Engineer: The target is lysozyme, and a small designed protein is meant to bind it.
Target sequence: MKNLKDWIKKQEAFKSHPYLDTVGKLTIGWGRNIEDNGISKDEADYLFDNDFARCQRELAPFPWYVNSPQNVQDALMNMCFNLGIGRLLGFRKMIMALTAKDYTKAAIEALDSKWAEQVGQRAKDVALMMRQG
Starting binder, our first reference: SIKEIFEELYKIMSPDHDYEAFLIFMSVNLPYLLAVAAGEEEDEYDYDFDDDFDLEEFIEEAKKNERAKELFKELKKLLSQ

A model of the two together, with the target as the first chain:
């Protein structure tokens, strides 16, 4: 065995999705019992940075994101992080308003959504962020 | 990546159009395009983006092209994560 870490990883097998181990504990990755052990703040920060960067990459192709002011970009990132890019792309009227650079209308359309009903004040904060530009 | 898929779809479907205009067309119509291209039921679509694109013609051409169909399926997977 060339490397102890490689040997252990081979024995534990990688699981990208949660599963129950032989004693019924929620487990993921290289055998991490997350039910009893959870994750550390450092591990959570690593996951957050990855998720944040993913949102940036997912939004980067779109002219209505790239060409918008920073405050609008921040609002869209907040939405993408919460909703995922797939659900965000369903905001067609908002996207049309963003394309026309009508950020007041974009904010109104963001609030006219099931998402806004579900998250409440968060949606109002995001819409206010869009309008500051 | 989403960017790579859009670049390839552009080359297949709309290479004579402006690329930025293609991205706007795609993003405005994407939920509908994914549903139709993946073979899901067509819902009544009562909003069209007034641009240089013909949505109905675009869909018909996408259905005829095997690579375009593969790309829409891949795109749907990426957007469902």
């Amino acid at each position: 065995m060339k490397n102890l870490k490689d040997w252990i990883k081979k024995q534990e097998a990688f699981k990208s999705h949660p599963y129950l181990d032989t004693v019924g504990k929620l487990t993921i990755g290289w055998g991490r019992n997350i039910e009893d052990n959870g994750i550390s703040k450092d591990e959570a920060d690593y996951l957050f940075d990855n998720d944040f960067a993913r949102c940036q990459r997912e939004l980067a192709p779109f002219p209505w994101y790239v060409n918008s002011p920073q405050n609008v970009q921040d609002a869209l990132m907040n939405m993408c992080f919460n909703l995922g890019i797939g659900r965000l792309l369903g905001f067609r009227k908002m996207i049309m308003a963003l394309t026309a650079k009508d950020y007041t209308k974009a904010a109104i359309e963001a609030l006219d959504s099931k998402w806004a009903e579900q998250v409440g004040q968060r949606a109002k904060d995001v819409a206010l962020m869009m309008r500051q530009g | 990546s989403i960017k790579e898929i859009f670049e390839e779809l552009y080359k297949i479907m709309s290479p004579d159009h402006d690329y930025e205009a293609f991205l706007i067309f795609m993003s405005v119509n994407l939920p509908y395009l994914l549903a139709v291209a993946a073979g899901e039921e067509e819902d009544e679509y009562d909003y069209d983006f007034d641009d240089d694109f013909d949505l109905e013609e675009f869909i018909e051409e996408a259905k005829k092209n095997e690579r375009a169909k593969e790309l829409f399926k891949e795109l749907k997977k990426l957007l469902s994560q």
Every structure and outcome here is a model's prediction, so real experiments could disagree. Would Phe49 to Glu strengthen how the binder grips the target?

Analyst: No, it is predicted to weaken the grip. Phe49 sits in a binder loop, where its ring rests against the target's Met96. In the modelled variant, Glu49 has no lasting contact with the target. A likely reason is that a charged carboxylate is a poor substitute for a greasy ring beside a methionine. The starting design stays the reference.

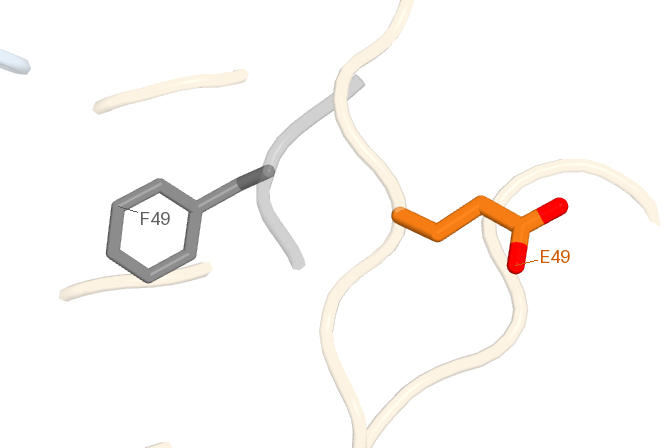
Phe49 to Glu, with the old side chain gray, the new one orange and the old binder laid onto the new pose; target residues would be blue, but none is close enough to be drawn. These views use one predicted model apiece and draw its polar contacts as dashes; the text counts only contacts that most of the models share.

Engineer: Quick sanity check on Ile2 to Met: gain, loss, or wash?

Analyst: Gain, by prediction. Residue 2 is in the binder's first helix. As isoleucine it touches only the target's Glu58; as methionine it still touches Glu58 and also reaches Phe62 and Ile85. Binder Leu79, in the last helix, gives up its own contact with Ile85. Methionine's longer, flexible, greasy side chain probably accounts for the wider reach. This mutation is carried forward, so the reference now has Met2.

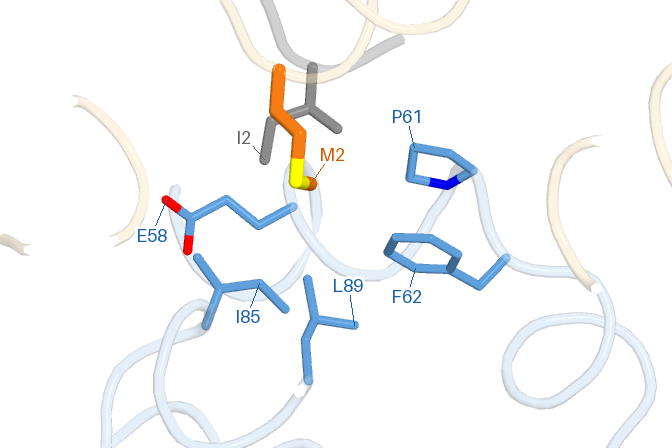
Ile2 to Met, with the target's Glu58, Pro61, Phe62, Ile85 and Leu89.

Engineer: Does pairing Ser27 to Ala with Tyr47 to Phe strengthen the binding of the binder to the target?

Analyst: No, binding is predicted to get much weaker. Ser27, in the second helix, lies against the target's Phe62 and Trp64 and hydrogen-bonds to Trp64. Tyr47, in a loop, only grazes Arg92. The model gives no placement of this variant that can be trusted, so its new contacts can't be read. Both mutations remove a hydroxyl, and the one on Ser27 may matter more because that residue has the hydrogen bond. The pair was tested together, though, so that is only a suspicion. The reference is unchanged.

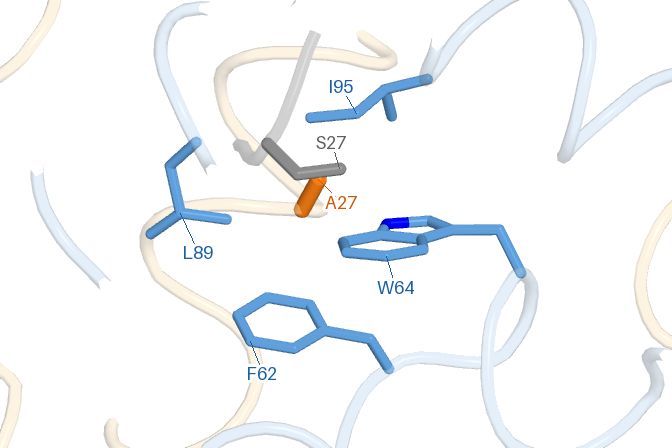
Ser27 to Ala, with the target's Phe62, Trp64, Leu89 and Ile95.

Engineer: Would Met2 to Ser together with Phe49 to Tyr strengthen how the binder grips the target?

Analyst: No, the predicted grip is far weaker. In the reference, Met2 covers the target's Glu58, Phe62 and Ile85, while Phe49 lies against Met96 and Thr99. The variant comes back without a dependable pose, which leaves its contacts unknown. Serine is short and polar, so it probably can't replace methionine's greasy reach, but the blame can't be divided between the two changes. Neither is kept.

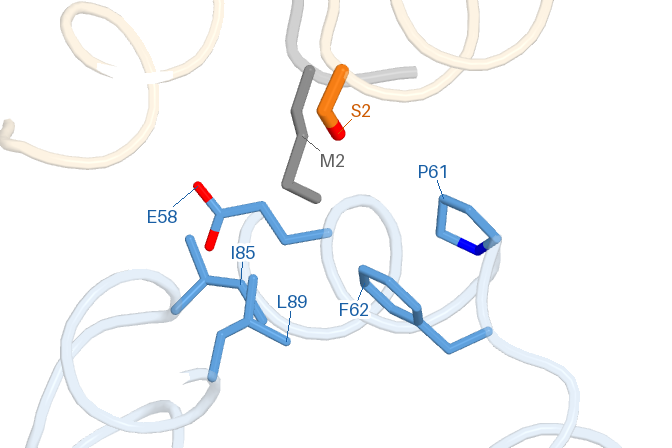
Met2 to Ser, with the target's Glu58, Pro61, Phe62, Ile85 and Leu89.

Engineer: Quick sanity check on Ile24 to Lys: gain, loss, or wash?

Analyst: Loss, and a large one by prediction. Ile24 is in the second helix, against the target's Pro63 and Thr99. With lysine there, the model can't place the binder reliably. This mutation stands alone, so the predicted loss belongs to it. Lysine is long and positively charged, which probably suits a spot beside a proline poorly. The reference keeps Ile24.

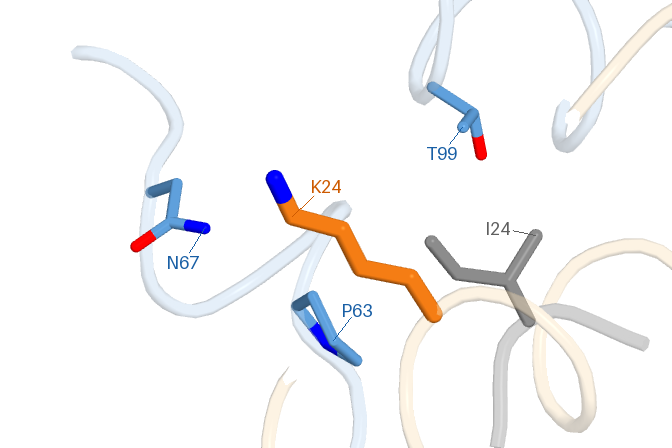
Ile24 to Lys, with the target's Pro63, Asn67 and Thr99.

Engineer: Same position, different residue. Does Ile24 to Asn, with Phe72 to Leu, strengthen the binding of the binder to the target?

Analyst: Yes, it is predicted to strengthen binding. Asn24 keeps the contact with the target's Thr99 but gives up Pro63. Residue 72, in the last helix, has no lasting target contact before or after. Elsewhere, binder Asp48 forms a salt bridge with Arg92, and Leu79 regains Ile85 while Met2 lets it go. Asparagine is compact and uncharged, which may be why it is tolerated where lysine isn't. Which of the two mutations brings the gain is unresolved. Both are carried forward.

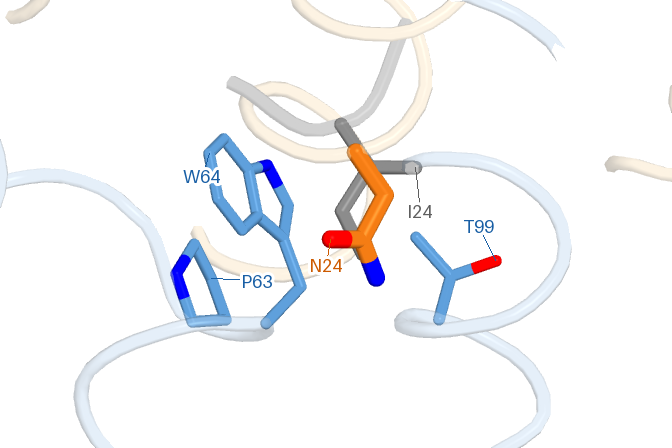
Ile24 to Asn, with the target's Pro63, Trp64 and Thr99.

Engineer: Would Glu20 to Arg plus Asp48 to Asn strengthen how the binder grips the target?

Analyst: No, it is predicted to weaken the grip severely. Glu20, in the second helix, lies against the target's Pro63. Asp48, in a loop, touches Met96 and pairs its negative charge with Arg92's positive one. The variant has no pose worth reading. Asparagine carries no charge, so the salt bridge can't form, which may contribute. The arginine could be equally responsible. The reference stands.

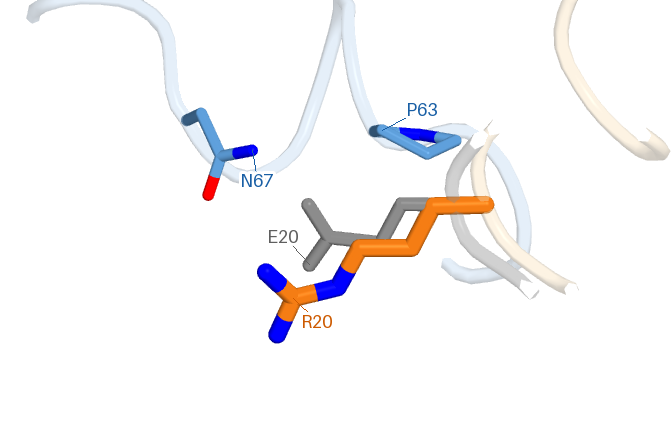
Glu20 to Arg, with the target's Pro63 and Asn67.

Engineer: Quick sanity check on Ser27 to Thr with Leu30 to Trp: gain, loss, or wash?

Analyst: Loss, again a large one by prediction. Ser27 is in contact with the target's Trp64 and hydrogen-bonds to it; Leu30, further along the same helix, rests on Leu89. The model is unsure where the altered binder sits, so the fate of those contacts is unknown. Both new side chains are larger, tryptophan by a lot, and crowding is a plausible cause. The two effects can't be separated, and neither mutation is adopted.

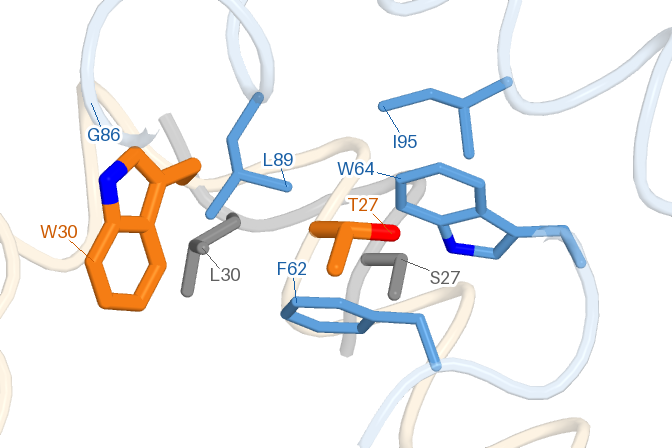
Ser27 to Thr and Leu30 to Trp, with the target's Phe62, Trp64, Gly86, Leu89 and Ile95.

Engineer: Does Lys3 to Leu, combined with Asn24 to Gln, strengthen the binding of the binder to the target?

Analyst: No, binding is predicted to get much weaker. Lys3, in the first helix, has only a faint touch on the target's Pro61, while Asn24 contacts Thr99. No reliable pose emerges for the pair. Glutamine has the same amide as asparagine on a longer chain, so length may be the problem at 24, but the change at Lys3 could also be to blame. The reference keeps Lys3 and Asn24.

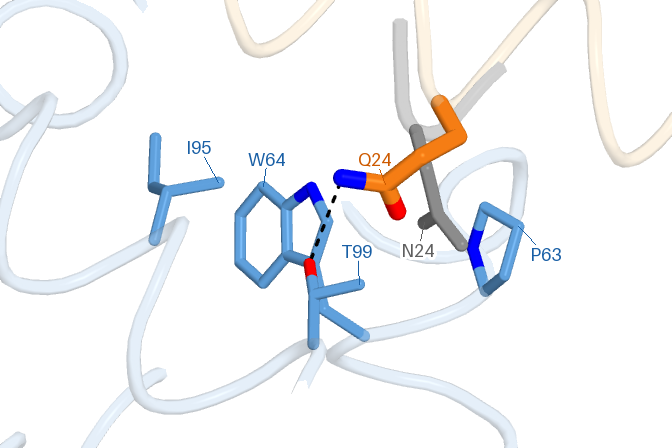
Asn24 to Gln, with the target's Pro63, Trp64, Ile95 and Thr99.

Engineer: Would Leu23 to Tyr and Ser27 to Tyr strengthen how the binder grips the target?

Analyst: No, the grip is predicted to weaken greatly. Leu23 leans on the target's Pro63, and Ser27 has its contact and hydrogen bond with Trp64. With two tyrosines in the second helix, the predicted placement can't be trusted. Tyrosine is much bulkier than either original residue, so a close fit has probably been disturbed. Nothing shows which one does more harm. The reference is unchanged.

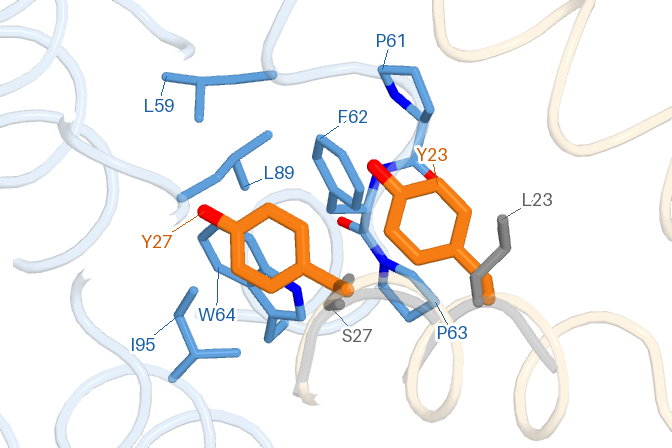
Leu23 to Tyr and Ser27 to Tyr, laid onto the earlier design's pose, with the target's Leu59, Pro61, Phe62, Pro63, Trp64, Leu89 and Ile95.

Engineer: Quick sanity check on Glu20 to Asp with Ser27 to Thr: gain, loss, or wash?

Analyst: Loss, and a large one by prediction. Glu20 touches the target's Pro63, and Ser27 both touches and hydrogen-bonds to Trp64. The model offers no firm pose to compare. Threonine keeps serine's hydroxyl but adds a methyl group, so the extra bulk may be unwelcome. The aspartate changes at the same time, so this can't be pinned on threonine. Both mutations are dropped.

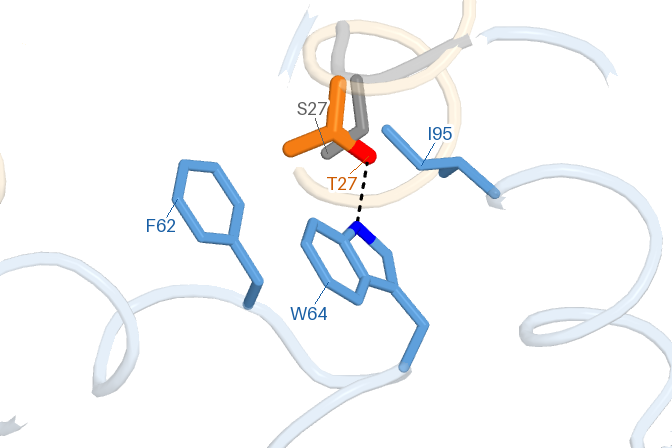
Ser27 to Thr, with the target's Phe62, Trp64 and Ile95.

Engineer: Does Met2 to Phe with Leu79 to Lys strengthen the binding of the binder to the target?

Analyst: No, binding is predicted to get far weaker, and this time the pose can be read. Phe2 leaves the target's Glu58 and Phe62 for Ile85 and Leu89. Lys79 hydrogen-bonds to the backbone of Gly86 and stays against Gly86 and Leu89, but loses Ile85. Binder Lys3 gains Pro61 and Asn24 gains Pro63. Against that, Val28 loses Arg92, Asp48 loses its salt bridge with Arg92, and Phe49 loses Met96. The new contacts probably don't make up for those losses. The reference keeps Met2 and Leu79.

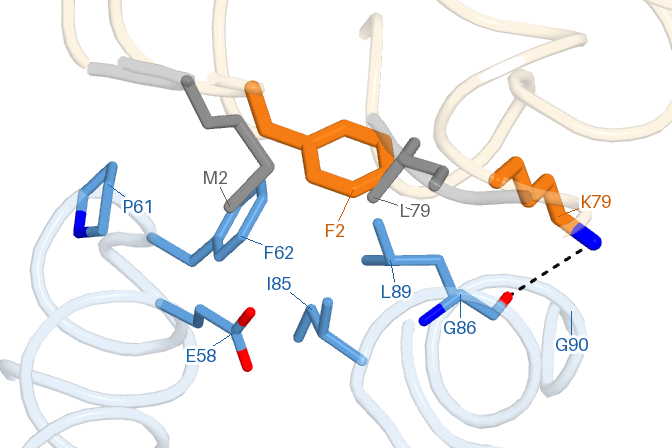
Met2 to Phe and Leu79 to Lys, with the target's Glu58, Pro61, Phe62, Ile85, Gly86, Leu89 and Gly90.

Engineer: Would Ser27 to Asn and Val28 to Phe strengthen how the binder grips the target?

Analyst: No, it is predicted to weaken the grip badly. Beside Ser27 at Trp64, Val28 lies against the target's Arg92 and Met96, and its backbone hydrogen-bonds to Arg92. The variant's position on the target is too uncertain to interpret. Phenylalanine is much larger than valine and may not fit there, though the asparagine could also be at fault. The reference holds.

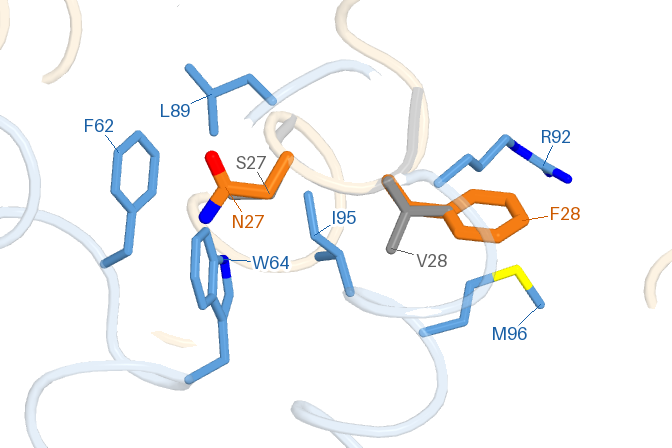
Ser27 to Asn and Val28 to Phe, laid onto the earlier design's pose, with the target's Phe62, Trp64, Leu89, Arg92, Ile95 and Met96.

Engineer: Quick sanity check on Pro31 to Leu with Ala37 to Met: gain, loss, or wash?

Analyst: Gain, by prediction. Pro31, in the second helix, only skims the target's Leu89 and Gly90; Leu31 makes firm contact with both. Residue 37, later in that helix, has no steady target contact in either form. Neighbouring Leu30 loosens its hold on Leu89. Leucine's larger greasy side chain probably covers Leu89 better, though a contribution from Met37 can't be ruled out. Both mutations join the reference.

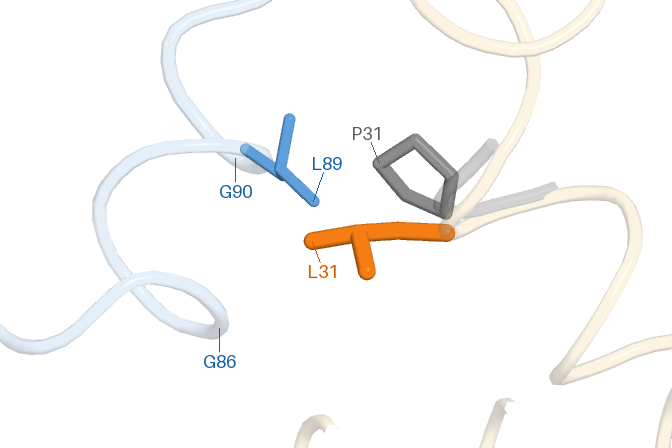
Pro31 to Leu, with the target's Gly86, Leu89 and Gly90.

Engineer: Does Leu30 to Ala together with Leu31 to Phe strengthen the binding of the binder to the target?

Analyst: No, binding is predicted to get weaker. Phe31 keeps the target's Leu89 and Gly90 and even adds Gly86. Ala30 loses the light touch Leu30 had on Leu89. That small loss, set against a gained contact, doesn't clearly explain the result, and the pair hides which change is responsible. The reference keeps both leucines.

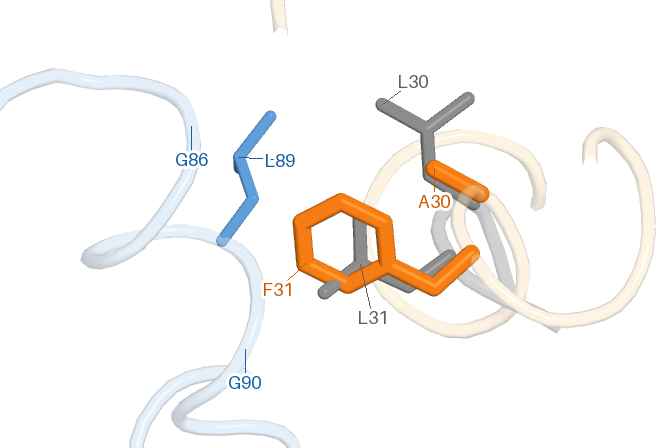
Leu30 to Ala and Leu31 to Phe, with the target's Gly86, Leu89 and Gly90.

Engineer: Would Glu20 to Asp, by itself, strengthen how the binder grips the target?

Analyst: No, binding is predicted to stay roughly where it was. Asp20 still rests against the target's Pro63, as Glu20 does. The two acids share a charge and differ little in size, which probably explains the similarity. It also makes aspartate a less likely culprit in the earlier pairing with Thr27, although the reference has changed since then. The mutation isn't carried forward.

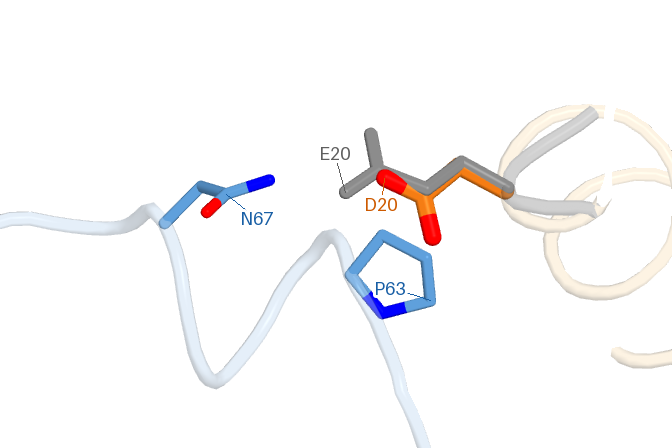
Glu20 to Asp, with the target's Pro63 and Asn67.

Engineer: Quick sanity check on Asp16 to Asn with Ser27 to Ala: gain, loss, or wash?

Analyst: Loss, a large one by prediction. Ala27 still lies against the target's Phe62 and Trp64, but the hydrogen bond to Trp64 is gone. Residue 16, in a loop, has no steady target contact before or after. Binder Met2 and Phe6 both pick up Pro61, while Leu31 loses Gly90. The missing hydrogen bond is the likeliest reason, although Asp16 could act indirectly. The reference keeps Ser27.

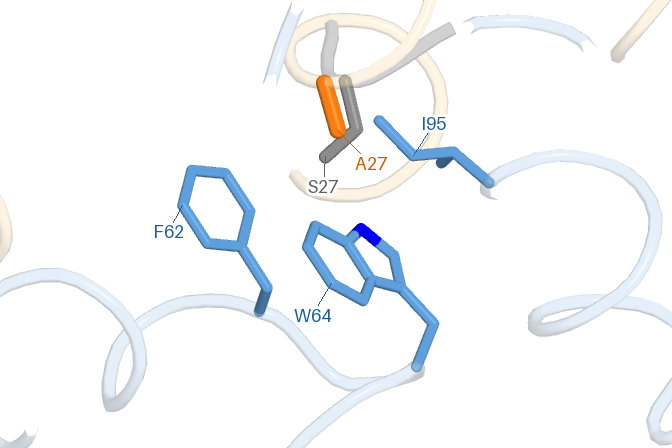
Ser27 to Ala, with the target's Phe62, Trp64 and Ile95.

Engineer: Does Glu20 to Met plus Val28 to Ala strengthen the binding of the binder to the target?

Analyst: No, binding is predicted to get much weaker. Met20 keeps the contact with the target's Pro63, and binder Phe6 gains Pro61. Ala28, however, is left with only faint touches on Arg92, Ile95 and Met96, where Val28 sits firmly against Arg92 and Met96. Alanine is probably too small to fill that space, though losing Glu20's charge may matter too. Neither mutation is kept.

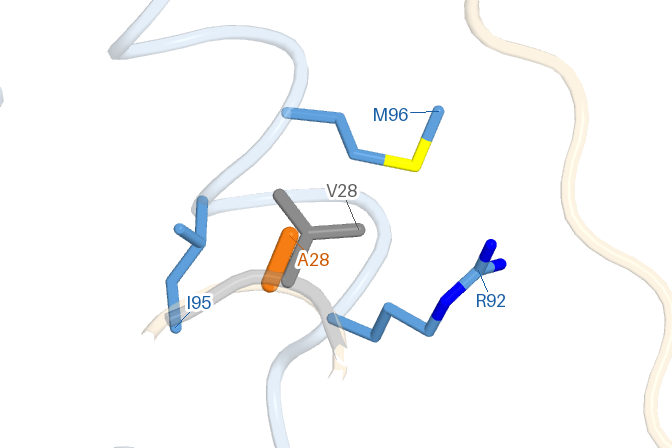
Val28 to Ala, with the target's Arg92, Ile95 and Met96.

Engineer: Would Glu20 to Tyr and Asn24 to His strengthen how the binder grips the target?

Analyst: No, the predicted grip is far weaker. Glu20 touches the target's Pro63 and Asn24 touches Thr99, one helical turn apart. The model finds no credible pose with both replaced. Each new side chain is a bulkier ring, so crowding is a reasonable guess, with no way to apportion it. The reference stays as it is.

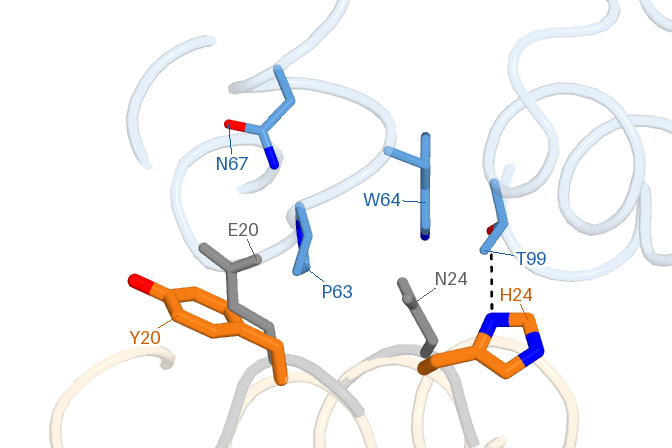
Glu20 to Tyr and Asn24 to His, with the target's Pro63, Trp64, Asn67 and Thr99.

Engineer: That was the last variant. Which design comes out on top?

Analyst: The reference with Met2, Asn24, Leu31, Met37 and Leu72. It is predicted to bind far better than the starting design, and its modelled interface is a confident one.
Final sequence: SMKEIFEELYKIMSPDHDYEAFLNFMSVNLLYLLAVMAGEEEDEYDYDFDDDFDLEEFIEEAKKNERAKELLKELKKLLSQ

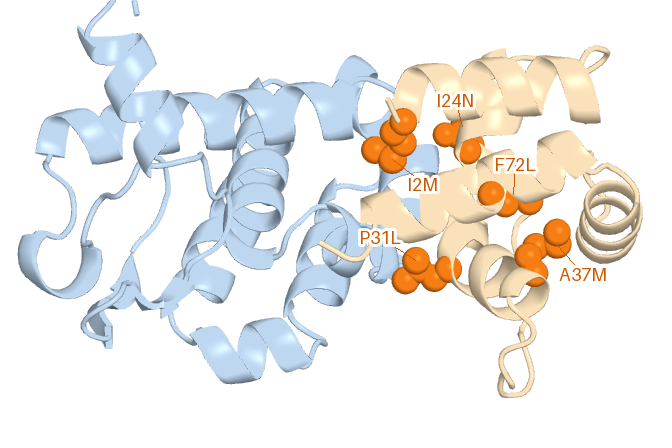
The whole final complex, target pale blue and binder pale orange, with the side chains that differ from the start as orange spheres.

Engineer: So what does this target want from a binder?

Analyst: Mostly a well-fitted greasy surface with a few polar contacts. Around the target's Glu58 and Phe62, the predictions favor a long, flexible methionine at 2, a gain seen in isolation; serine and phenylalanine there both appear in losing pairs. Phe6 also covers Phe62 but was never varied.

Along the second helix, Leu23 and an acid at 20 meet Pro63. Aspartate does as well as glutamate, while arginine, methionine and tyrosine at 20 appear only in losing pairs. At 24, beside Thr99, the predictions favor short, uncharged asparagine, though it arrived with Leu72. Avoid lysine, which fails alone, and be wary of glutamine and histidine. Keep serine at 27 for Trp64: alanine, threonine, asparagine and tyrosine all sit in losing pairs. Keep valine at 28 for Arg92 and Met96, since both a smaller and a larger residue accompany losses. Leucine at 31 suits Leu89 and Gly90, with Met37's share unknown.

In the loop, Phe49 should stay aromatic and greasy against Met96 and Thr99. Glutamate fails there alone, and tyrosine is doubtful. Tyr45 and the backbone of Asp46 hold Arg92, both untested. Asp48's salt bridge is absent from the final contacts, so its value is unclear. In the last helix, Leu79 covers Gly86 and Leu89, and lysine there comes with a loss. Overall, the predictions favor greasy side chains that fit closely, and warn against added bulk or misplaced charge in the second helix.